# A nanobody against a bacterial CRM domain

A lone valine stands among the charged side chains on one helix face of our target, a bacterial CRM domain-containing protein. The nanobody lies across that face and reaches a neighboring loop and strand. Every structure and binding outcome here is computed, and none is measured.

Target sequence: MTQLKGFQRKYLRELAHSLKPVVSIGQKGITDAVIRTIDEALDTHELIKLKLLAFKEKDQKKEIIERIEVENKCEVAGTIGHTAILFRQHQDPEKRKITLP

Starting nanobody, numbered sequentially rather than by an antibody scheme: EVQLVESGGGVVQPGGSLRLSCAASGSDFSAYTLAWYRQAPGKQRELVALIGPSGRTSSADSVKGRFTISRVNAKDTVYLQMNSLRPEDTALYYCYMQRSRSGRYDDYWGQGTLVTVSS

Predicted structure:
Amino acid sequence: MTQLKGFQRKYLRELAHSLKPVVSIGQKGITDAVIRTIDEALDTHELIKLKLLAFKEKDQKKEIIERIEVENKCEVAGTIGHTAILFRQHQDPEKRKITLP
Amino acid sequence: EVQLVESGGGVVQPGGSLRLSCAASGSDFSAYTLAWYRQAPGKQRELVALIGPSGRTSSADSVKGRFTISRVNAKDTVYLQMNSLRPEDTALYYCYMQRSRSGRYDDYWGQGTLVTVSS
């Protein structure tokens, strides 16, 4: 059941503060190209930031985020305004760049 | 052991309807995100629809307005209502559920149920 713990989410949000978004999700929503871009970015960096430009309502943002979590097998550490912070720990321990507290 | 068992597949004419069911066992069903994927011959497996623990749904554009995912937690069952079926919906349909734990994913797949849409 439980995803990242609260203090881990806070840690990841703080770590992500200075990151630039790797992709902006526009009116077309989630495309295969967007999914592939997110997957590559998570595999390289483990912690990334997205811009959700076309989604102003809370429920629209939640729907998009849930789809990304399923498709990219990642967790959302938080949303701040129009950005979402995603985390996916690399499967290979030797390639991991982020250690969770 | 977690098991997912799909049923409801079959042969149907274009424009017809089918309802797929997937019964889960050995899990805390209500905590999972449930999804249906499909794989047509020669194509990659693709997401058809998903439903989260809160009941929020999402569907692929290709099935939007025609397919509806639902869940009944009391029965540990997820459904896919497929209406206005087209020949391009022909595929093996897989039940899938996933849950994140501490940066890792627990996920499970069913064996699949075949849907054939032909005249």
């Amino acid at each position: 059941m439980t995803q990242l713990k609260g203090f881990q989410r806070k840690y990841l949000r703080e770590l992500a503060h200075s990151l630039k978004p790797v992709v902006s999700i526009g009116q077309k929503g989630i495309t295969d190209a967007v999914i592939r871009t997110i997957d590559e970015a998570l595999d390289t960096h483990e912690l990334i930031k997205l811009k959700l430009l076309a989604f102003k309502e809370k429920d629209q943002k939640k729907e998009i985020i849930e789809r990304i979590e399923v498709e990219n097998k990642c967790e959302v550490a938080g949303t701040i305004g129009h950005t979402a912070i995603l985390f996916r720990q690399h499967q290979d321990p030797e390639k991991r760049k982020i250690t969770l507290p | 052991e977690v098991q997912l068992v799909e049923s409801g597949g079959g042969v149907v004419q274009p424009g017809g309807s089918l309802r797929l069911s997937c019964a889960a066992s050995g899990s805390d069903f209500s905590a999972y995100t449930l999804a249906w994927y499909r794989q047509a011959p020669g194509k990659q497996r693709e997401l058809v629809a998903l439903i989260g623990p809160s009941g929020r749904t999402s569907s692929a554009d290709s099935v939007k307005g025609r397919f509806t995912i639902s869940r009944v937690n009391a029965k540990d069952t997820v459904y896919l209502q497929m209406n206005s079926l087209r020949p391009e919906d022909t595929a093996l349909y897989y039940c899938y559920m996933q849950r994140s734990r501490s940066g890792r994913y627990d996920d499970y797949w069913g064996q699949g149920t075949l849907v054939t849409v032909s005249s």

Each mutant is built on the working design, the best so far, and compared with it. All edits are in the nanobody.

## The margins of the site

With Arg56Gly/Tyr96Phe introduced, predicted affinity falls. In CDR2, Arg56 had packed against target Lys62, Glu63 and Glu66, forming a salt bridge with the last, while Tyr96 in CDR3 only grazed target Val70 and Lys73. The mutant cannot be placed reliably, and neither edit can be blamed alone.

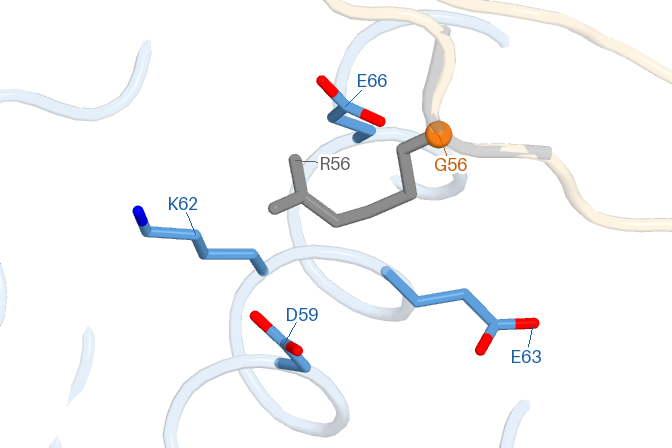
Arg56Gly overlaid on the earlier pose near Asp59, Lys62, Glu63 and Glu66, with the old side chain gray, the new one orange and target residues blue. Here and below, any dashes link polar atoms that lie close in one sampled model; the description keeps to bonds found in a majority of the models.

Modelled binding under Arg99Gly is impaired. This CDR3 arginine merely brushed target Met1 and Thr2, so contacts hardly explain why the pose becomes uncertain. Glycine may leave the loop too flexible.

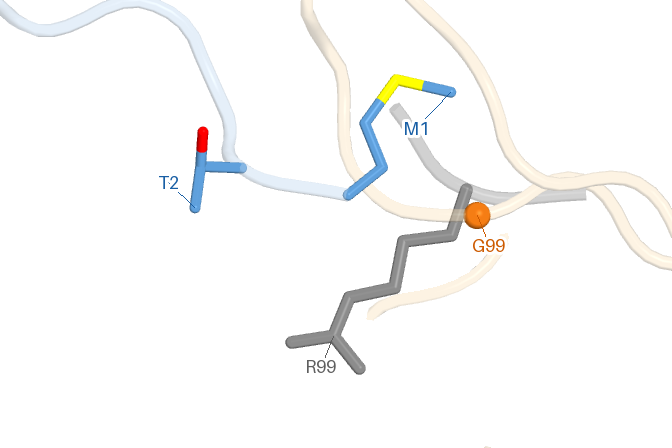
Arg99Gly with target Met1 and Thr2.

If Ser102Asp is tested, we expect it to come out about level with the working design. The CDR3 serine skimmed target Thr2, Gln3 and Glu75, and aspartate skims only Gln3, so little seems to be at stake.

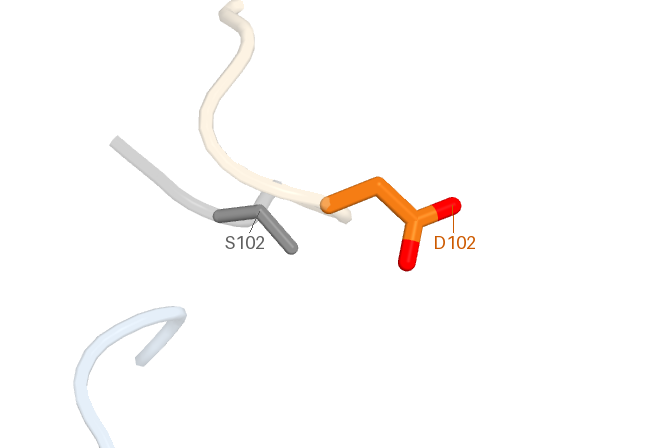
Ser102Asp with the old binder overlaid on the new pose and no target residue close enough to draw.

## CDR2 along the helix

In silico, the Gly52Pro mutant's affinity improves, and it becomes the working design. Glycine had no consistent contact, and proline just reaches target Glu66. Meanwhile, nanobody Gly103 gains a backbone hydrogen bond with target Gln89, although nanobody Arg104 approaches the like-charged target Arg96. Stiffening CDR2 may help settle the pose.

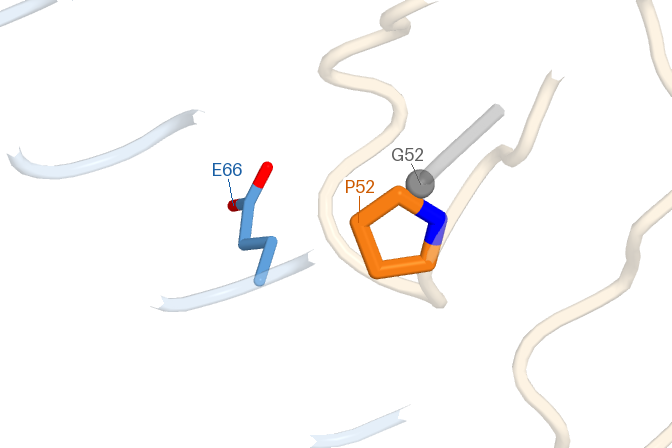
Gly52Pro with target Glu66.

For Ser58Arg, the prediction is a steep decline. Serine packed against target Glu63, which might seem to invite a positive charge, yet the arginine mutant finds no dependable pose. The long side chain probably lacks room, and target Arg67 is close by.

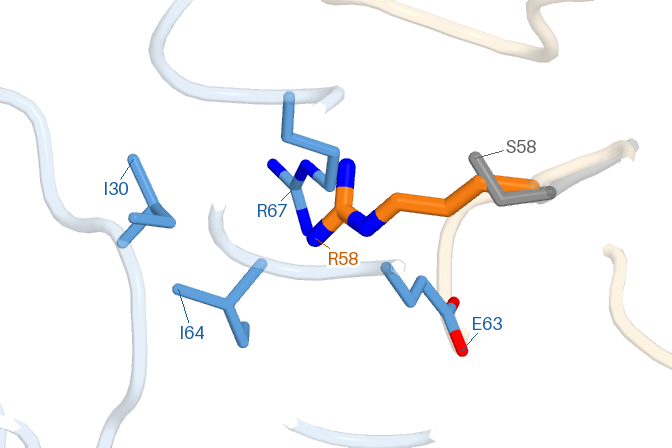
Ser58Arg overlaid on the earlier pose near target Ile30, Glu63, Ile64 and Arg67.

## The strand and the helix face

With Ser100Lys introduced, computed affinity rises. This CDR3 serine packed on target Glu75 and hydrogen-bonded through its backbone to Thr2. Lysine packs on Thr2, Gln3 and Glu75 and forms a salt bridge with the glutamate. That pairing appears to outweigh the loss of nanobody Gly103's bonds to target Glu75 and Gln89, and of Leu50's packing on target Glu66. Lys100 joins Pro52 in the working design.

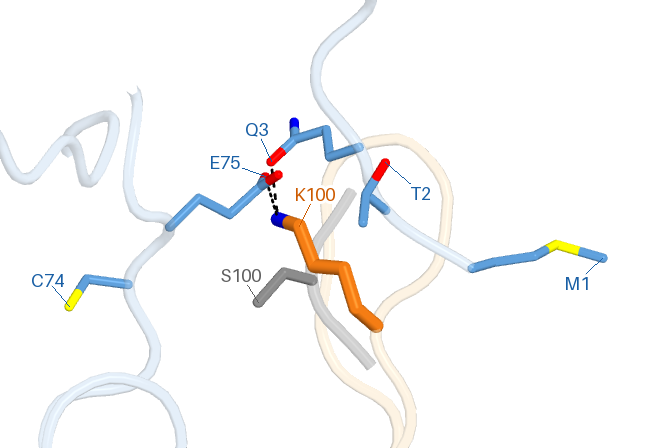
Ser100Lys with target Thr2, Gln3, Cys74 and Glu75.

Predicted binding under Leu50Tyr/Gly103His is weaker. At CDR2 position 50, tyrosine keeps leucine's packing on target Arg67 and Val70 and adds packing and a hydrogen bond at Glu66. In CDR3, histidine bonds to target Gln89, where glycine only grazed Gln3. These added contacts do not explain the decline, and the two edits cannot be separated.

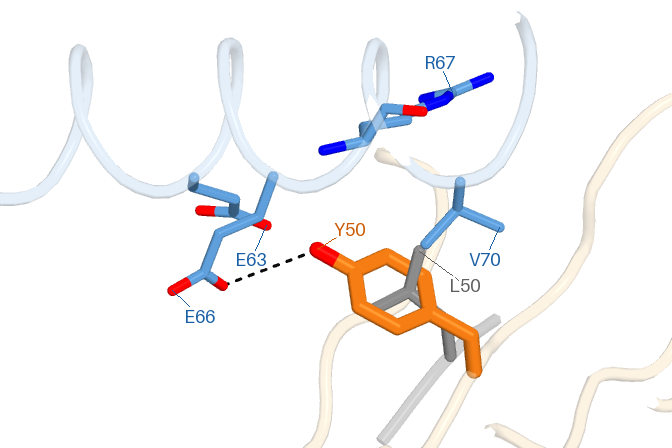
Leu50Tyr with target Glu63, Glu66, Arg67 and Val70.

Tyr96Lys is expected to fall behind the working design. Tyrosine lightly touched target Val70 and Lys73, whereas lysine touches only Val70. The ring may support neighboring side chains, and a positive charge near target Lys73 is plausibly unwelcome.

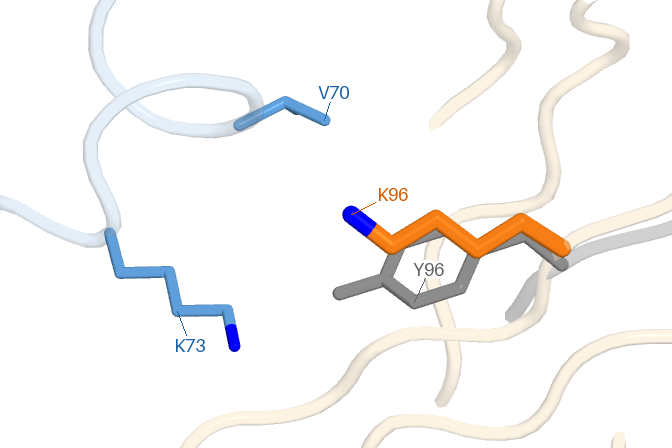
Tyr96Lys with target Val70 and Lys73.

In silico, Arg56Ser/Ser59Asp binds about as well as the working design. Serine gives up Arg56's salt bridges to target Asp59 and Glu66, but also removes a positive charge near target Lys62. At CDR2 position 59, either side chain only skims target Glu63 and Arg67. The bridges look dispensable, at least in this pairing, which cautions against blaming their loss for Arg56Gly/Tyr96Phe.

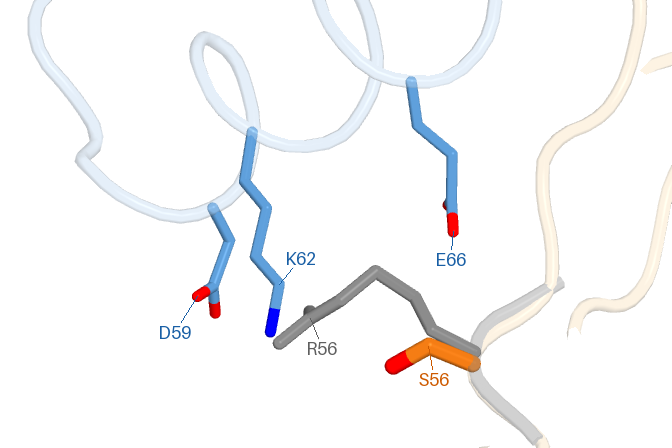
Arg56Ser with target Asp59, Lys62 and Glu66.

For Gln98Phe, the computed result is a large drop in affinity. This CDR3 glutamine both packed on target Val70 and hydrogen-bonded to its backbone. Phenylalanine packs on Val70 and Lys73 but cannot make that bond. It likely leaves a backbone group covered and unpaired, a cost that a new salt bridge from nanobody Lys100 to target Glu69 does not repay.

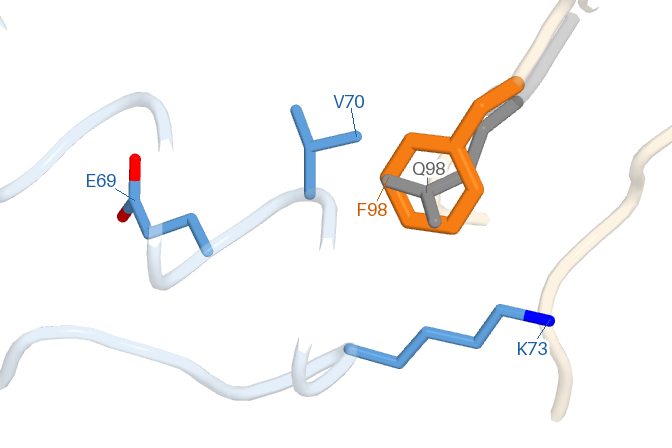
Gln98Phe with target Glu69, Val70 and Lys73.

## CDR3 and the target's loops

With Tyr105Phe introduced, predicted affinity holds roughly steady. Tyrosine packed on target Lys73 and hydrogen-bonded to the backbone of Cys74, while phenylalanine packs on both. The ring seems to matter more than its hydroxyl. The working design keeps tyrosine.

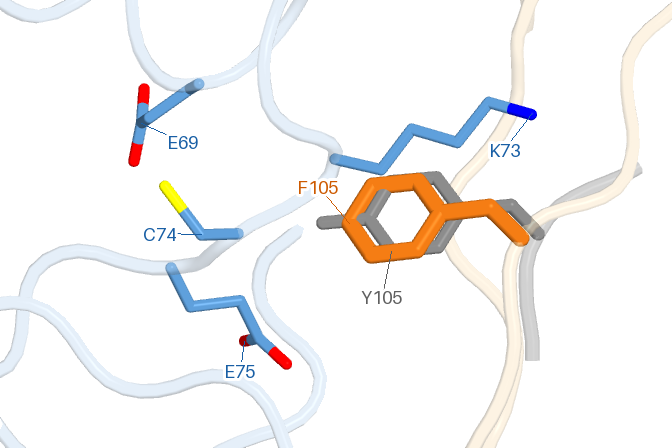
Tyr105Phe with target Glu69, Lys73, Cys74 and Glu75.

Modelled binding under Ser102Asn is essentially preserved. Serine's faint contact with target Gln3 disappears, and asparagine finds no regular partner. As with aspartate, this suggests a position outside the main interface.

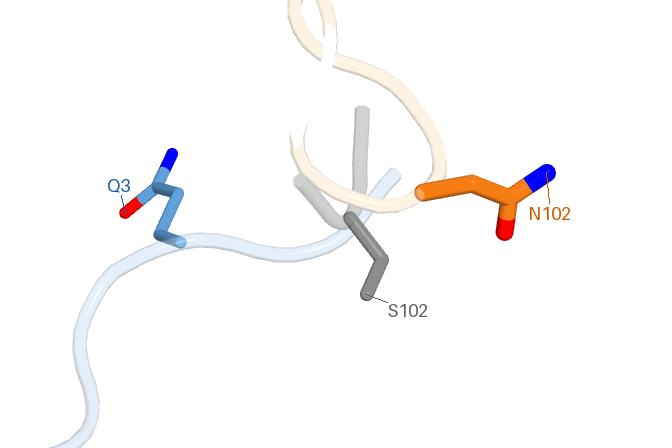
Ser102Asn with target Gln3.

If Leu50Pro/Tyr105Arg is tested, it is predicted to land far behind the working design. The edits remove leucine's packing on target Arg67 and Val70 and tyrosine's hold on target Lys73 and Cys74, and no reliable pose remains. Proline could distort the strand leading into CDR2, and arginine could repel Lys73. Either or both may be responsible.

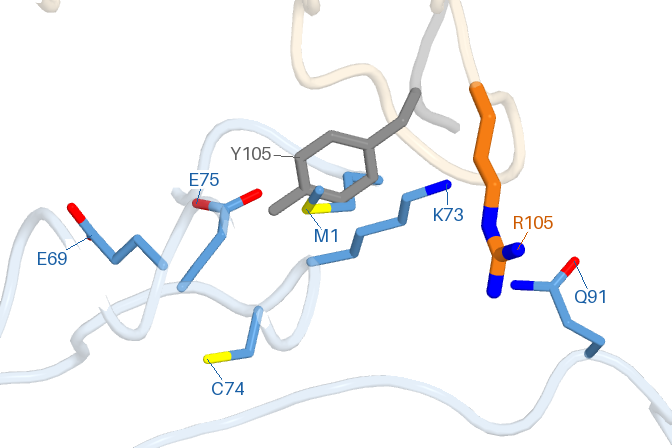
Tyr105Arg with target Glu69, Lys73, Cys74 and Glu75.

In silico, the Arg101Lys mutant's affinity is on par with the working design. This CDR3 position keeps its charge and trades a glancing contact with target Gln3 for one with Thr2, apparently to little effect.

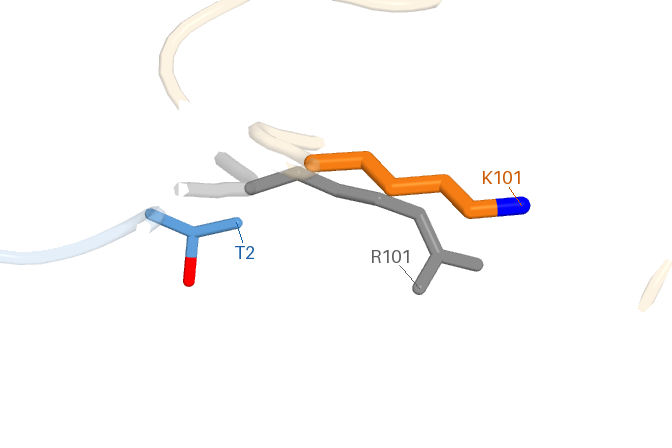
Arg101Lys with target Thr2.

## The helix glutamates

For Ser58Glu, the prediction is a decline. Glutamate packs on target Glu63 and Arg67 as serine did, but brings negative charge near Glu66, and nanobody Lys64 loses its salt bridge to target Glu63. Repulsion may contribute, but since arginine also fares poorly, small size is probably what suits this position.

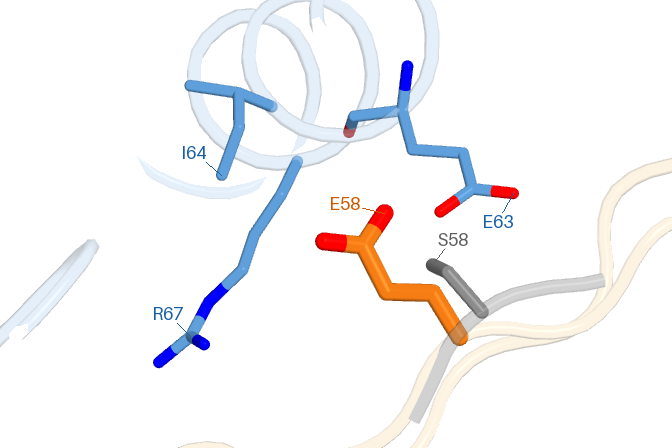
Ser58Glu with target Glu63, Ile64 and Arg67.

With Thr33Lys/Pro52Leu introduced, computed affinity rises sharply, and both edits are kept. In CDR1, threonine grazed target Val70, and lysine grazes Glu69 as well. Leucine packs against target Glu66, which proline only just reached. Nanobody Leu50 also regains Glu66, while framework Tyr37 and Gln44 now pack on target Glu71 and Asp32, respectively. Leucine may cover the glutamate's aliphatic stem while lysine complements the acidic surface, but neither edit is tested alone.

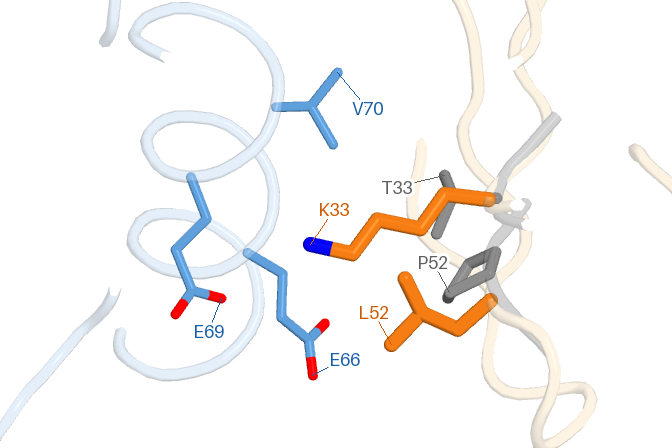
Thr33Lys/Pro52Leu with target Glu66, Glu69 and Val70.

## The whole interface

That mutant is the best overall. It differs from the start by Thr33Lys/Gly52Leu/Ser100Lys and is predicted to bind far better, with a confidently modelled interface.

Final nanobody: EVQLVESGGGVVQPGGSLRLSCAASGSDFSAYKLAWYRQAPGKQRELVALILPSGRTSSADSVKGRFTISRVNAKDTVYLQMNSLRPEDTALYYCYMQRKRSGRYDDYWGQGTLVTVSS

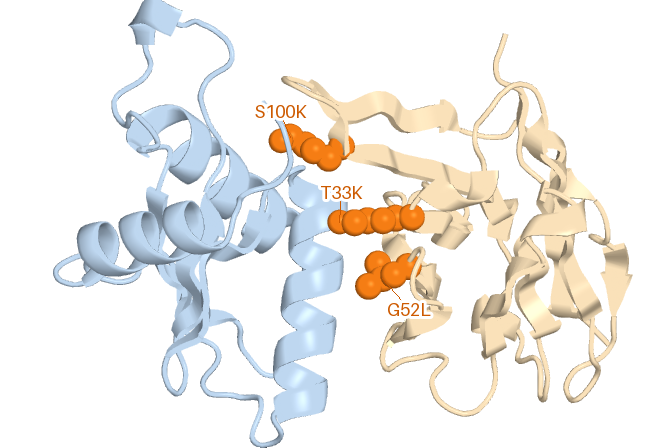
The final complex, with the target pale blue, the binder pale orange and side chains that differ from the start as orange spheres.

## What this target wants

The predictions favor covering target Val70 while satisfying its backbone. Nanobody Gln98 does both, flanked by Leu50 and Tyr96. Along the helix, they favor leucines at nanobody positions 47, 50 and 52 against target Arg67 and Glu66, with a small serine at 58. The support for Leu52 is shared with Lys33.

Around this core, the favored design pairs charges: nanobody Lys100 with target Glu75, Asp107 with Lys73, and Lys64 with Glu63. Of these, only Lys100 was tested directly. An aromatic ring at nanobody position 105, tyrosine or phenylalanine, suits target Lys73. Positions 101 and 102 tolerate the modest changes tried, and Arg56 can give way to serine alongside Asp59 in the nanobody.

The models argue against long charged side chains at nanobody position 58, phenylalanine at 98, lysine at 96 and glycine at 99. They also disfavor the pairs that put tyrosine or proline at 50, and glycine at 56 combined with phenylalanine at 96.